Client: An arginine sits on a strand in the middle of this site, among exposed backbone, acidic loops and small hydrophobic patches. The target is an Ohr-subfamily peroxiredoxin from Lactobacillales.

Target sequence: MDLFQNKALYHTEIVNADGLPGQVYVDEPHGLRLPVSSPLDSQAVGTNPEQLIGMALATCLNATIQAEEDRRGIPHQSQVRVVVELSKGSQGFEFFVDGQIMLPHLEQNQAEEFLKIAERRCPVSKLLAGSPNVKIRLVSPSN

Starting minibinder: NFFDGKFDLSLEEMAALVAKHPKFFTKQFAKNEVEGKAKGWSDEEILYANMQLADNYYKLAKQ

Predicted starting complex, target first:
């Protein structure tokens, strides 16, 4: 099923029929199923769009870096942290996303090369490209 | 066991959780039943959906 006239390598369908609160799920037997709720409701239980976007970007960025480490025969040691904030902008509520890549095993020159590769090759980063609210950057090792 | 070790919650714990949040779970379980039957899911698959929702709710509520 090729929504954009490209041959699909993977297909999945995600459903939310509730908005918030409710559930979001992968539409197949035994598919992942999560409660969702507004992050602004401190009494509610659930994940939210902010967490889901952050999880998607953190996973995809680090997998992209892992693939480049593998291509170069470098043991995988990268870590990605994504900060997602909901704020009120000039056109209503907006998300702001800060993707923080830590490459403790690489010299600065090589780390900067990996950052460029990650931004160019990560499907989630490419999907978000063009948004002034998204930045992806190197950070120093933490913890 | 039907879902042997798949979930942190037992059926008894799920019932207790549902009793604490009856409006949420009554609505979501009814939706799972209707949608699952429409898709030809077995009773086991529908129960799995209900169990997973409750288990994830529990996990998110505590840690």
């Amino acid at each position: 099923m090729d929504l954009f006239q490209n041959k699909a390598l993977y297909h999945t369908e995600i459903v939310n029929a509730d908005g918030l609160p409710g559930q979001v799920y992968v539409d197949e037997p035994h598919g992942l199923r999560l409660p969702v709720s507004s992050p602004l409701d401190s009494q509610a239980v659930g994940t939210n769009p902010e967490q889901l976007i952050g999880m998607a970007l953190a996973t995809c960025l680090n997998a992209t870096i892992q693939a480049e480490e593998d291509r170069r025969g470098i043991p995988h040691q990268s870590q990605v942290r994504v900060v997602v904030e909901l704020s009120k902008g000039s056109q209503g509520f907006e998300f702001f996303v800060d993707g923080q890549i830590m490459l403790p095993h690489l010299e600065q020159n090589q780390a900067e090369e990996f950052l460029k590769i990650a931004e160019r090759r990560c499907p989630v980063s490419k999907l978000l490209a063009g948004s002034p609210n998204v930045k992806i950057r190197l950070v120093s090792p933490s913890n | 066991n039907f879902f042997d070790g798949k979930f942190d919650l037992s059926l008894e714990e799920m019932a207790a959780l549902v009793a604490k949040h009856p409006k949420f779970f009554t609505k979501q379980f009814a939706k799972n039943e209707v949608e699952g039957k429409a898709k030809g899911w077995s009773d086991e698959e529908i129960l799995y959906a209900n169990m997973q929702l409750a288990d994830n709710y529990y996990k998110l509520a505590k840690q």

Consultant: That is the target's Arg33, which faces the binder's second and third helices. All structures and binding effects here come from computation, not measurement. Swaps are always in the binder, and each variant is compared with the parent sequence, the best design up to that point.

Client: What about leucine in place of Phe3 and glutamate in place of Lys23? Neither original keeps steady contact with the target.

Consultant: Predicted binding is essentially unchanged. The new residues also stay clear of the target, and the parent sequence stands.

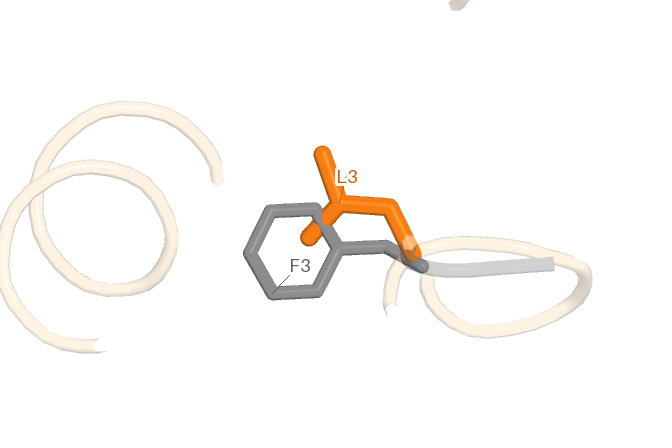
Leucine replacing Phe3, with no target residue near enough to draw; close-ups show old side chains gray, new ones orange and target residues blue. Each close-up shows one of several predicted models, with close polar atoms joined by dashes; the text follows the consensus of the predictions, so the two can differ.

Client: And leucine in place of Phe3 with lysine in place of Glu45, which rests on the target's Pro29?

Consultant: Predicted affinity falls. Lys45 still reaches Pro29, while binder Glu35 gains contact with target Tyr25 and a salt bridge to Arg33, but nears the like-charged Asp27. The charge reversal at 45 is the likelier cause, since Leu3 makes no steady contact.

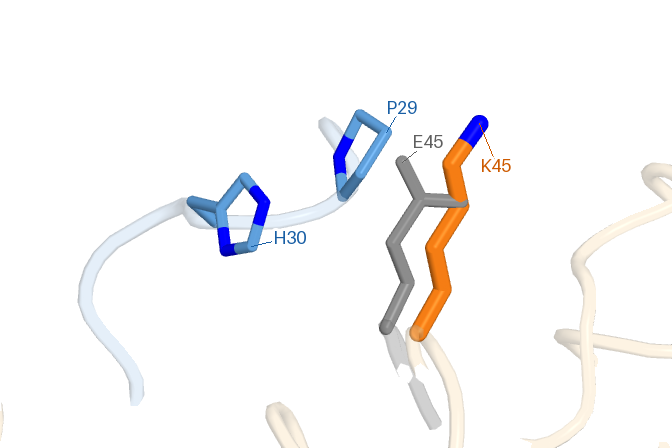
Lysine replacing Glu45, beside target Pro29 and His30.

Client: Suppose we put valine in place of Glu45 and aspartate in place of Lys39, which forms a salt bridge with the target's Asp27.

Consultant: That is a poorer predicted binder. Val45 keeps the Pro29 contact, but Asp39 faces another acid. Attraction probably becomes repulsion, though either swap could contribute.

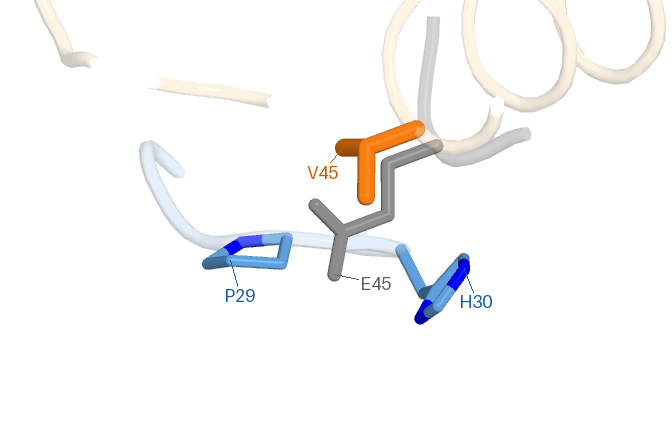
Valine replacing Glu45, beside target Pro29 and His30.

Client: How about proline in place of Lys39 and leucine in place of Gln52? The glutamine lies against target Leu32 and Arg33 and hydrogen-bonds to the latter's backbone.

Consultant: The predicted effect is strongly negative, and no reliable bound arrangement emerges. Leucine's side chain cannot make that bond, while proline removes the charge and may distort the second helix.

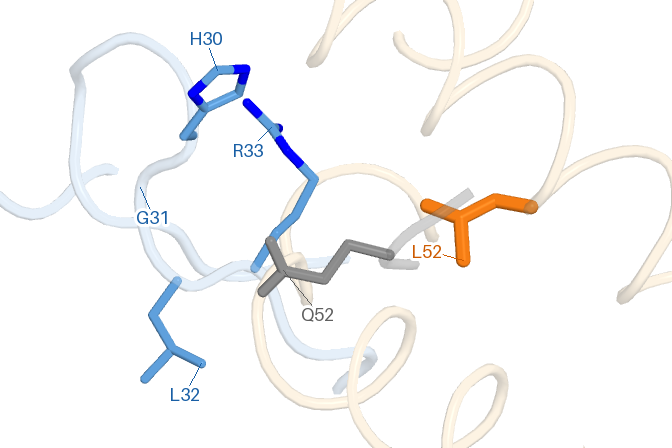
Leucine replacing Gln52, overlaid on the parent's pose near target Leu32 and Arg33.

Client: What of methionine in place of Phe24, which covers the target's Gly22, and tyrosine in place of Glu45, beside its Pro29?

Consultant: Predicted affinity falls sharply, leaving the binder's placement uncertain. Perhaps a flat ring suits the exposed glycine backbone better, or tyrosine crowds the proline loop.

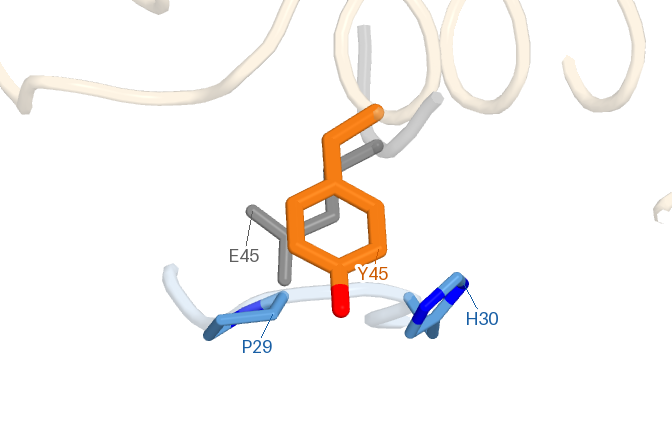
Tyrosine replacing Glu45, near target Pro29 and His30.

Client: At those same contacts, what about tyrosine in place of Phe24 and aspartate in place of Glu45?

Consultant: Predicted binding is improved, and this becomes the parent sequence. Both keep their packing and add a hydrogen bond, Tyr24 to the target's Gly22 backbone and Asp45 to its His30. The added hydroxyl and the shorter acid each seem well placed, though their shares are unknown.

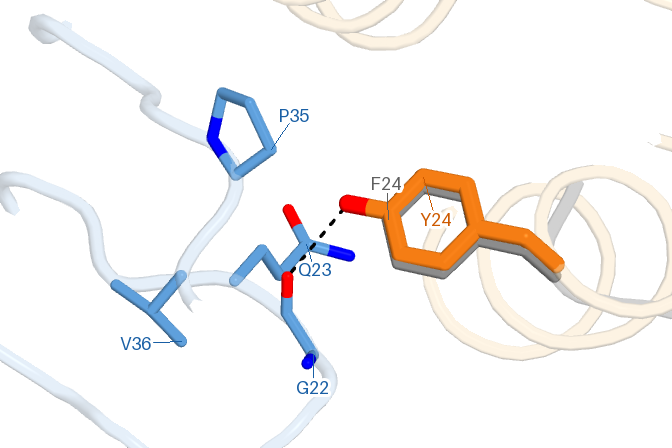
Tyrosine replacing Phe24, near target Gly22 and Gln23.

Client: Consider lysine in place of Asn32, which hydrogen-bonds to target Gln23 and Arg33, and glutamine in place of Lys39, the partner of target Asp27.

Consultant: It is a much poorer predicted binder, with no dependable docking. The pair plausibly brings a positive charge up to Arg33 while giving up a salt bridge.

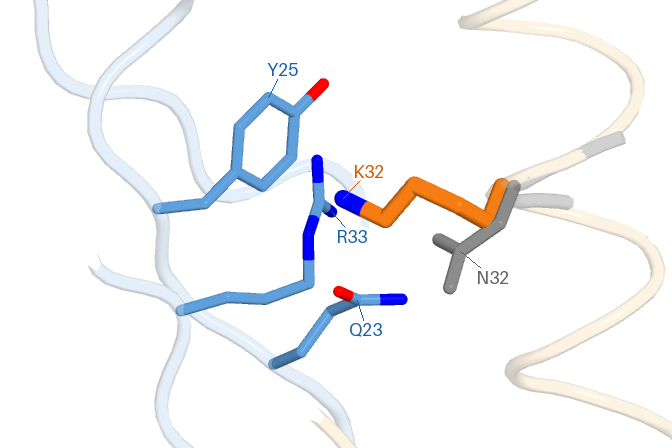
Lysine replacing Asn32, overlaid on the parent's pose near target Gln23, Tyr25 and Arg33.

Client: What about tyrosine in place of Trp41 and serine in place of Tyr57? The tryptophan lies on target Glu28 and Pro29, and Tyr57 on target Pro35 and Val45.

Consultant: Predicted binding is reduced. Tyr41 retains both neighbours, but Ser57 only grazes its two. Serine is probably too small to cover that hydrophobic patch.

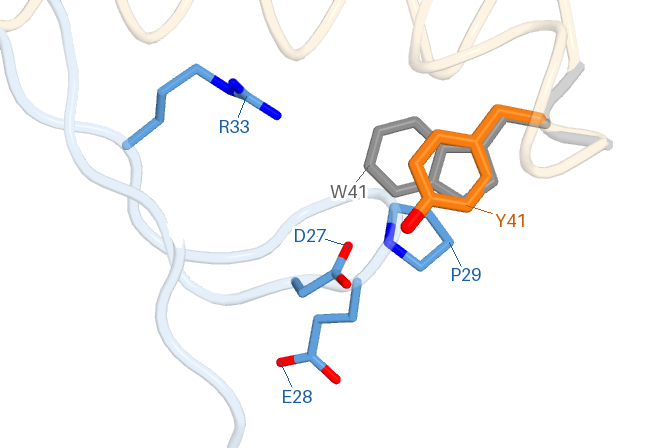
Tyrosine replacing Trp41, near target Glu28 and Pro29.

Client: And tyrosine in place of Trp41 with valine in place of Tyr57?

Consultant: Again the predicted effect is negative. Val57 reaches only the target's Pro35, although binder Asn56 and Leu60 pick up contacts with Pro35 and Val45 respectively. Size may matter at 57, but both variants share Tyr41, which could also be responsible.

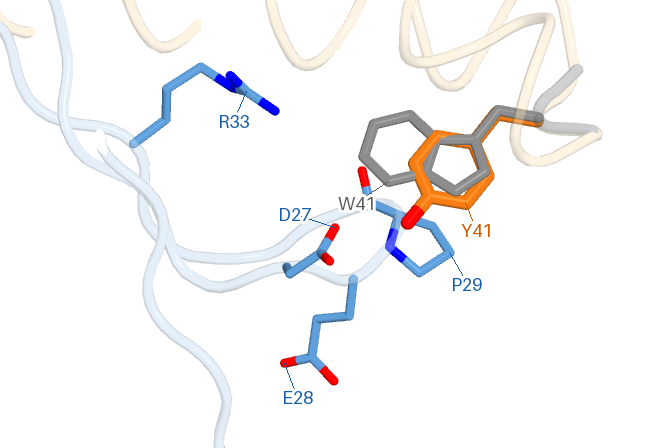
Tyrosine replacing Trp41, with target Asp27, Glu28, Pro29 and Arg33.

Client: Take leucine in place of Tyr57 and alanine in place of Leu53, which nestles among target Gln23, Arg33 and Pro35.

Consultant: Predicted affinity falls steeply, and the complex has no trustworthy geometry. Shrinking two neighbours on the third helix likely hollows out the packing around Pro35.

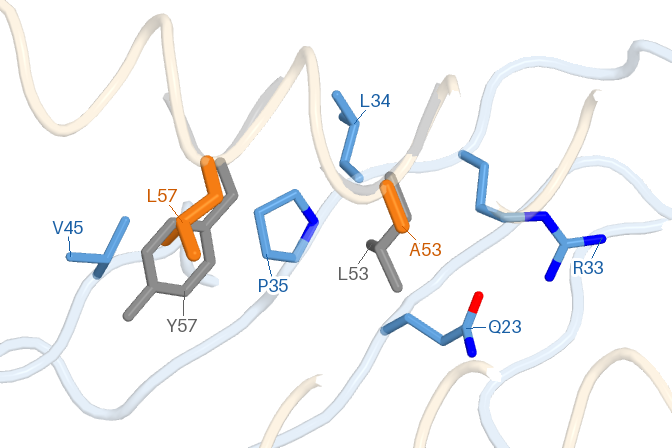
Alanine replacing Leu53 and leucine replacing Tyr57, overlaid on the parent's pose near target Arg33, Pro35 and Val45.

Client: What about glutamate in place of both Lys31 and Tyr48, isoleucine in place of Gln52 and lysine in place of Leu53? Lys31 pairs with target Asp18, and Tyr48 leans on target His30. Gln52 now bonds to the target backbone at Gly31 and Arg33, with Leu53 packed alongside.

Consultant: Predicted binding is greatly reduced, with no convincing placement. Lost backbone bonds and a lysine beside Arg33 are plausible causes, but four simultaneous swaps prevent singling one out.

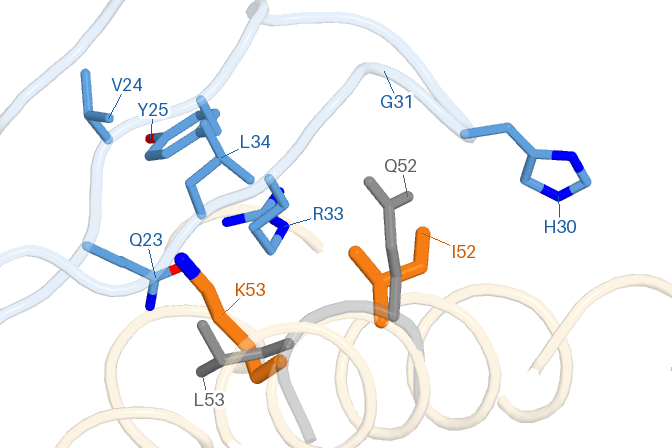
Isoleucine replacing Gln52 and lysine replacing Leu53, overlaid on the parent's pose near target Gln23, Gly31 and Arg33.

Client: And isoleucine in place of Tyr48 with alanine in place of Gln52, at those His30 and backbone contacts?

Consultant: This too is a far poorer predicted binder, without a settled pose. Every variant lacking the Gln52 amide has fared this way, suggesting that it anchors the helix, though it never changes alone.

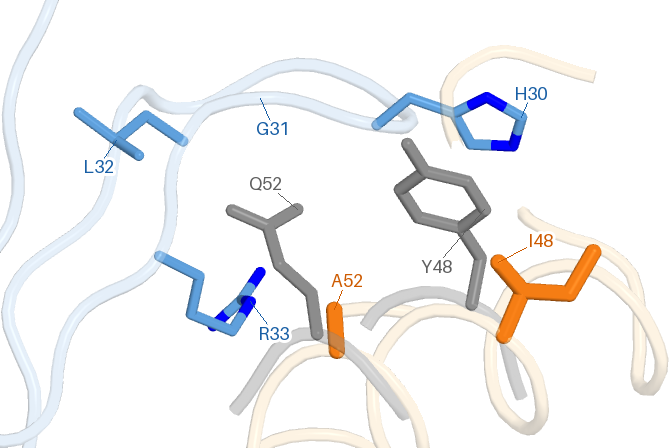
Alanine replacing Gln52 and isoleucine replacing Tyr48, overlaid on the parent's pose near target His30 through Arg33.

Client: What about phenylalanine in place of Tyr24, which bonds to target Gly22, and alanine in place of Leu60, which touches target Pro35 and Gly46?

Consultant: Predicted affinity falls. Phe24 still covers Gly22 but loses the bond, and Ala60 merely brushes target Val45 and Gly46. Both losses may count, despite added packing between binder Gln28 and target Gln23.

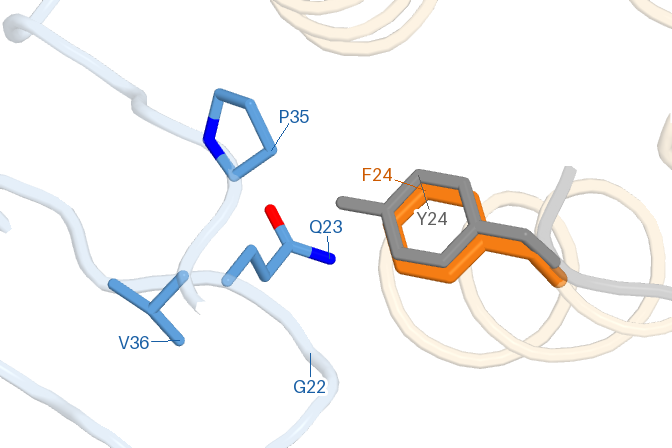
Phenylalanine replacing Tyr24, near target Gly22 and Gln23.

Client: And phenylalanine in place of Tyr24 with arginine in place of Tyr48, the ring against target His30?

Consultant: The predicted effect is heavily negative. Arg48 still meets His30, but Phe24 lacks the Gly22 bond, and binder Gln52 loses both backbone bonds. The ring at 48 may help hold that glutamine in position.

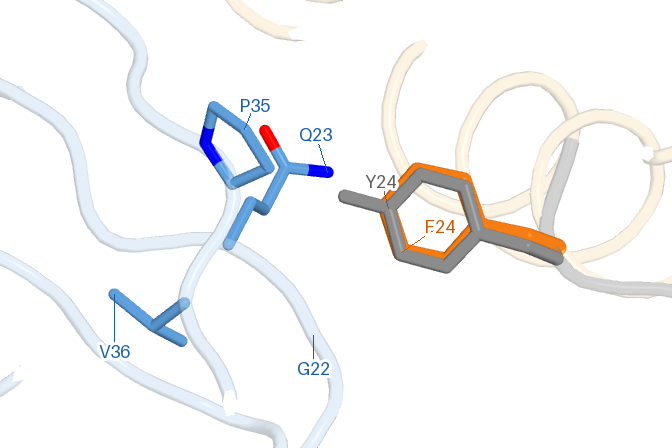
Phenylalanine replacing Tyr24, with target Gly22, Gln23, Pro35 and Val36.

Client: Consider leucine in place of Gln28, which touches target Gly22 and hydrogen-bonds to Gln23, with tryptophan in place of Tyr57, over target Pro35 and Val45.

Consultant: Predicted affinity rises, so both swaps enter the parent sequence. Leu28 rests against Gly22 and Gln23, and Trp57 spans Pro35 and Val45. Greater hydrophobic coverage may outweigh the lost hydrogen bond and the packing lost between binder Lys31 and target Asp18, and binder Leu53 and target Arg33.

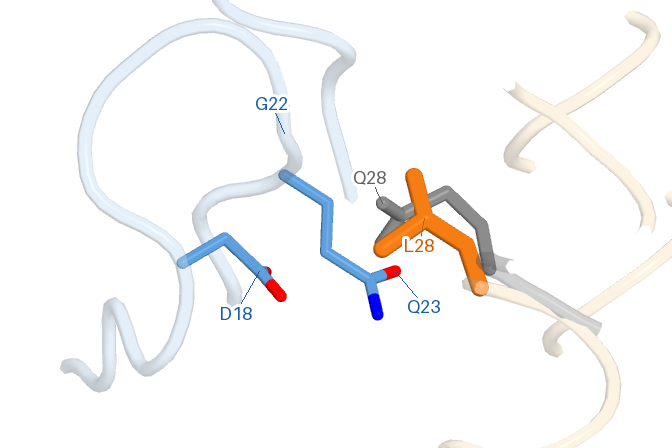
Leucine replacing Gln28, near target Asp18, Gly22 and Gln23.

Client: What about proline in place of Phe2, methionine in place of Leu28, glutamate in place of Lys31 and asparagine in place of Glu35? Phe2 has no steady contact, and Leu28 sits as you describe. Lys31 bonds to the target's Ala17 backbone and pairs with Asp18, while Glu35 bonds to its Tyr25.

Consultant: This is a better predicted binder, and all four swaps are kept. Met28 extends its packing to target Asp18, Asn35 bonds to both Tyr25 and Asp27, and binder Leu53 regains Arg33. Pro2 stays clear. Glu31 trades a salt bridge for a nearby like charge, so its contacts do not explain the gain; the other swaps may compensate.

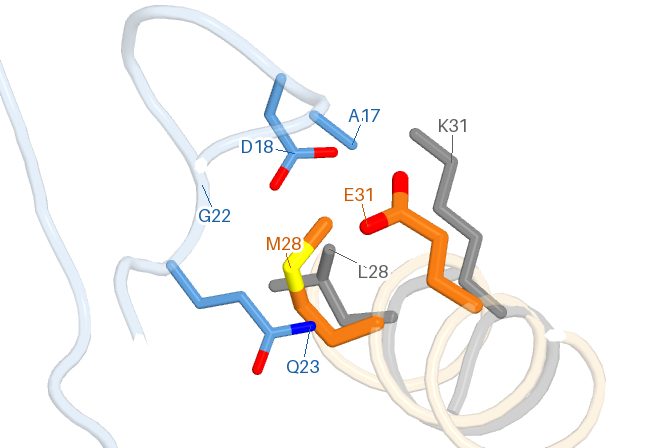
Methionine replacing Leu28 and glutamate replacing Lys31, near target Ala17, Asp18, Gly22 and Gln23.

Client: Which design is best overall?

Consultant: That last variant, a far better predicted binder than the start, with a confidently modelled interface.

Final sequence: NPFDGKFDLSLEEMAALVAKHPKYFTKMFAENEVNGKAKGWSDEDILYANMQLADNWYKLAKQ

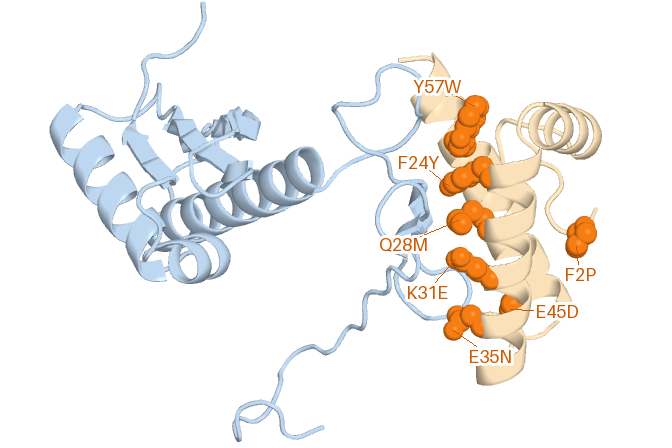
The final complex, with the target pale blue, the binder pale orange and side chains differing from the start as orange spheres.

Client: So what does this target want?

Consultant: The predictions favor neutral amides at binder positions 32, 52 and 56, bonding to the target's Arg33 and its neighbours, and a ring at 48 against His30. Around the target's Pro35 and Val45, they favor substantial hydrophobic side chains: Leu53, Trp57 and Leu60. Binder Tyr24 and Met28 suit target Gly22, while binder Asn35, Lys39, Trp41 and Asp45 suit the stretch from target Tyr25 to His30.

They disfavor lysine beside Arg33, acid at binder position 39, losing the Gln52 amide and shrinking the hydrophobic residues. Because the swaps come in groups, each individual preference remains an inference.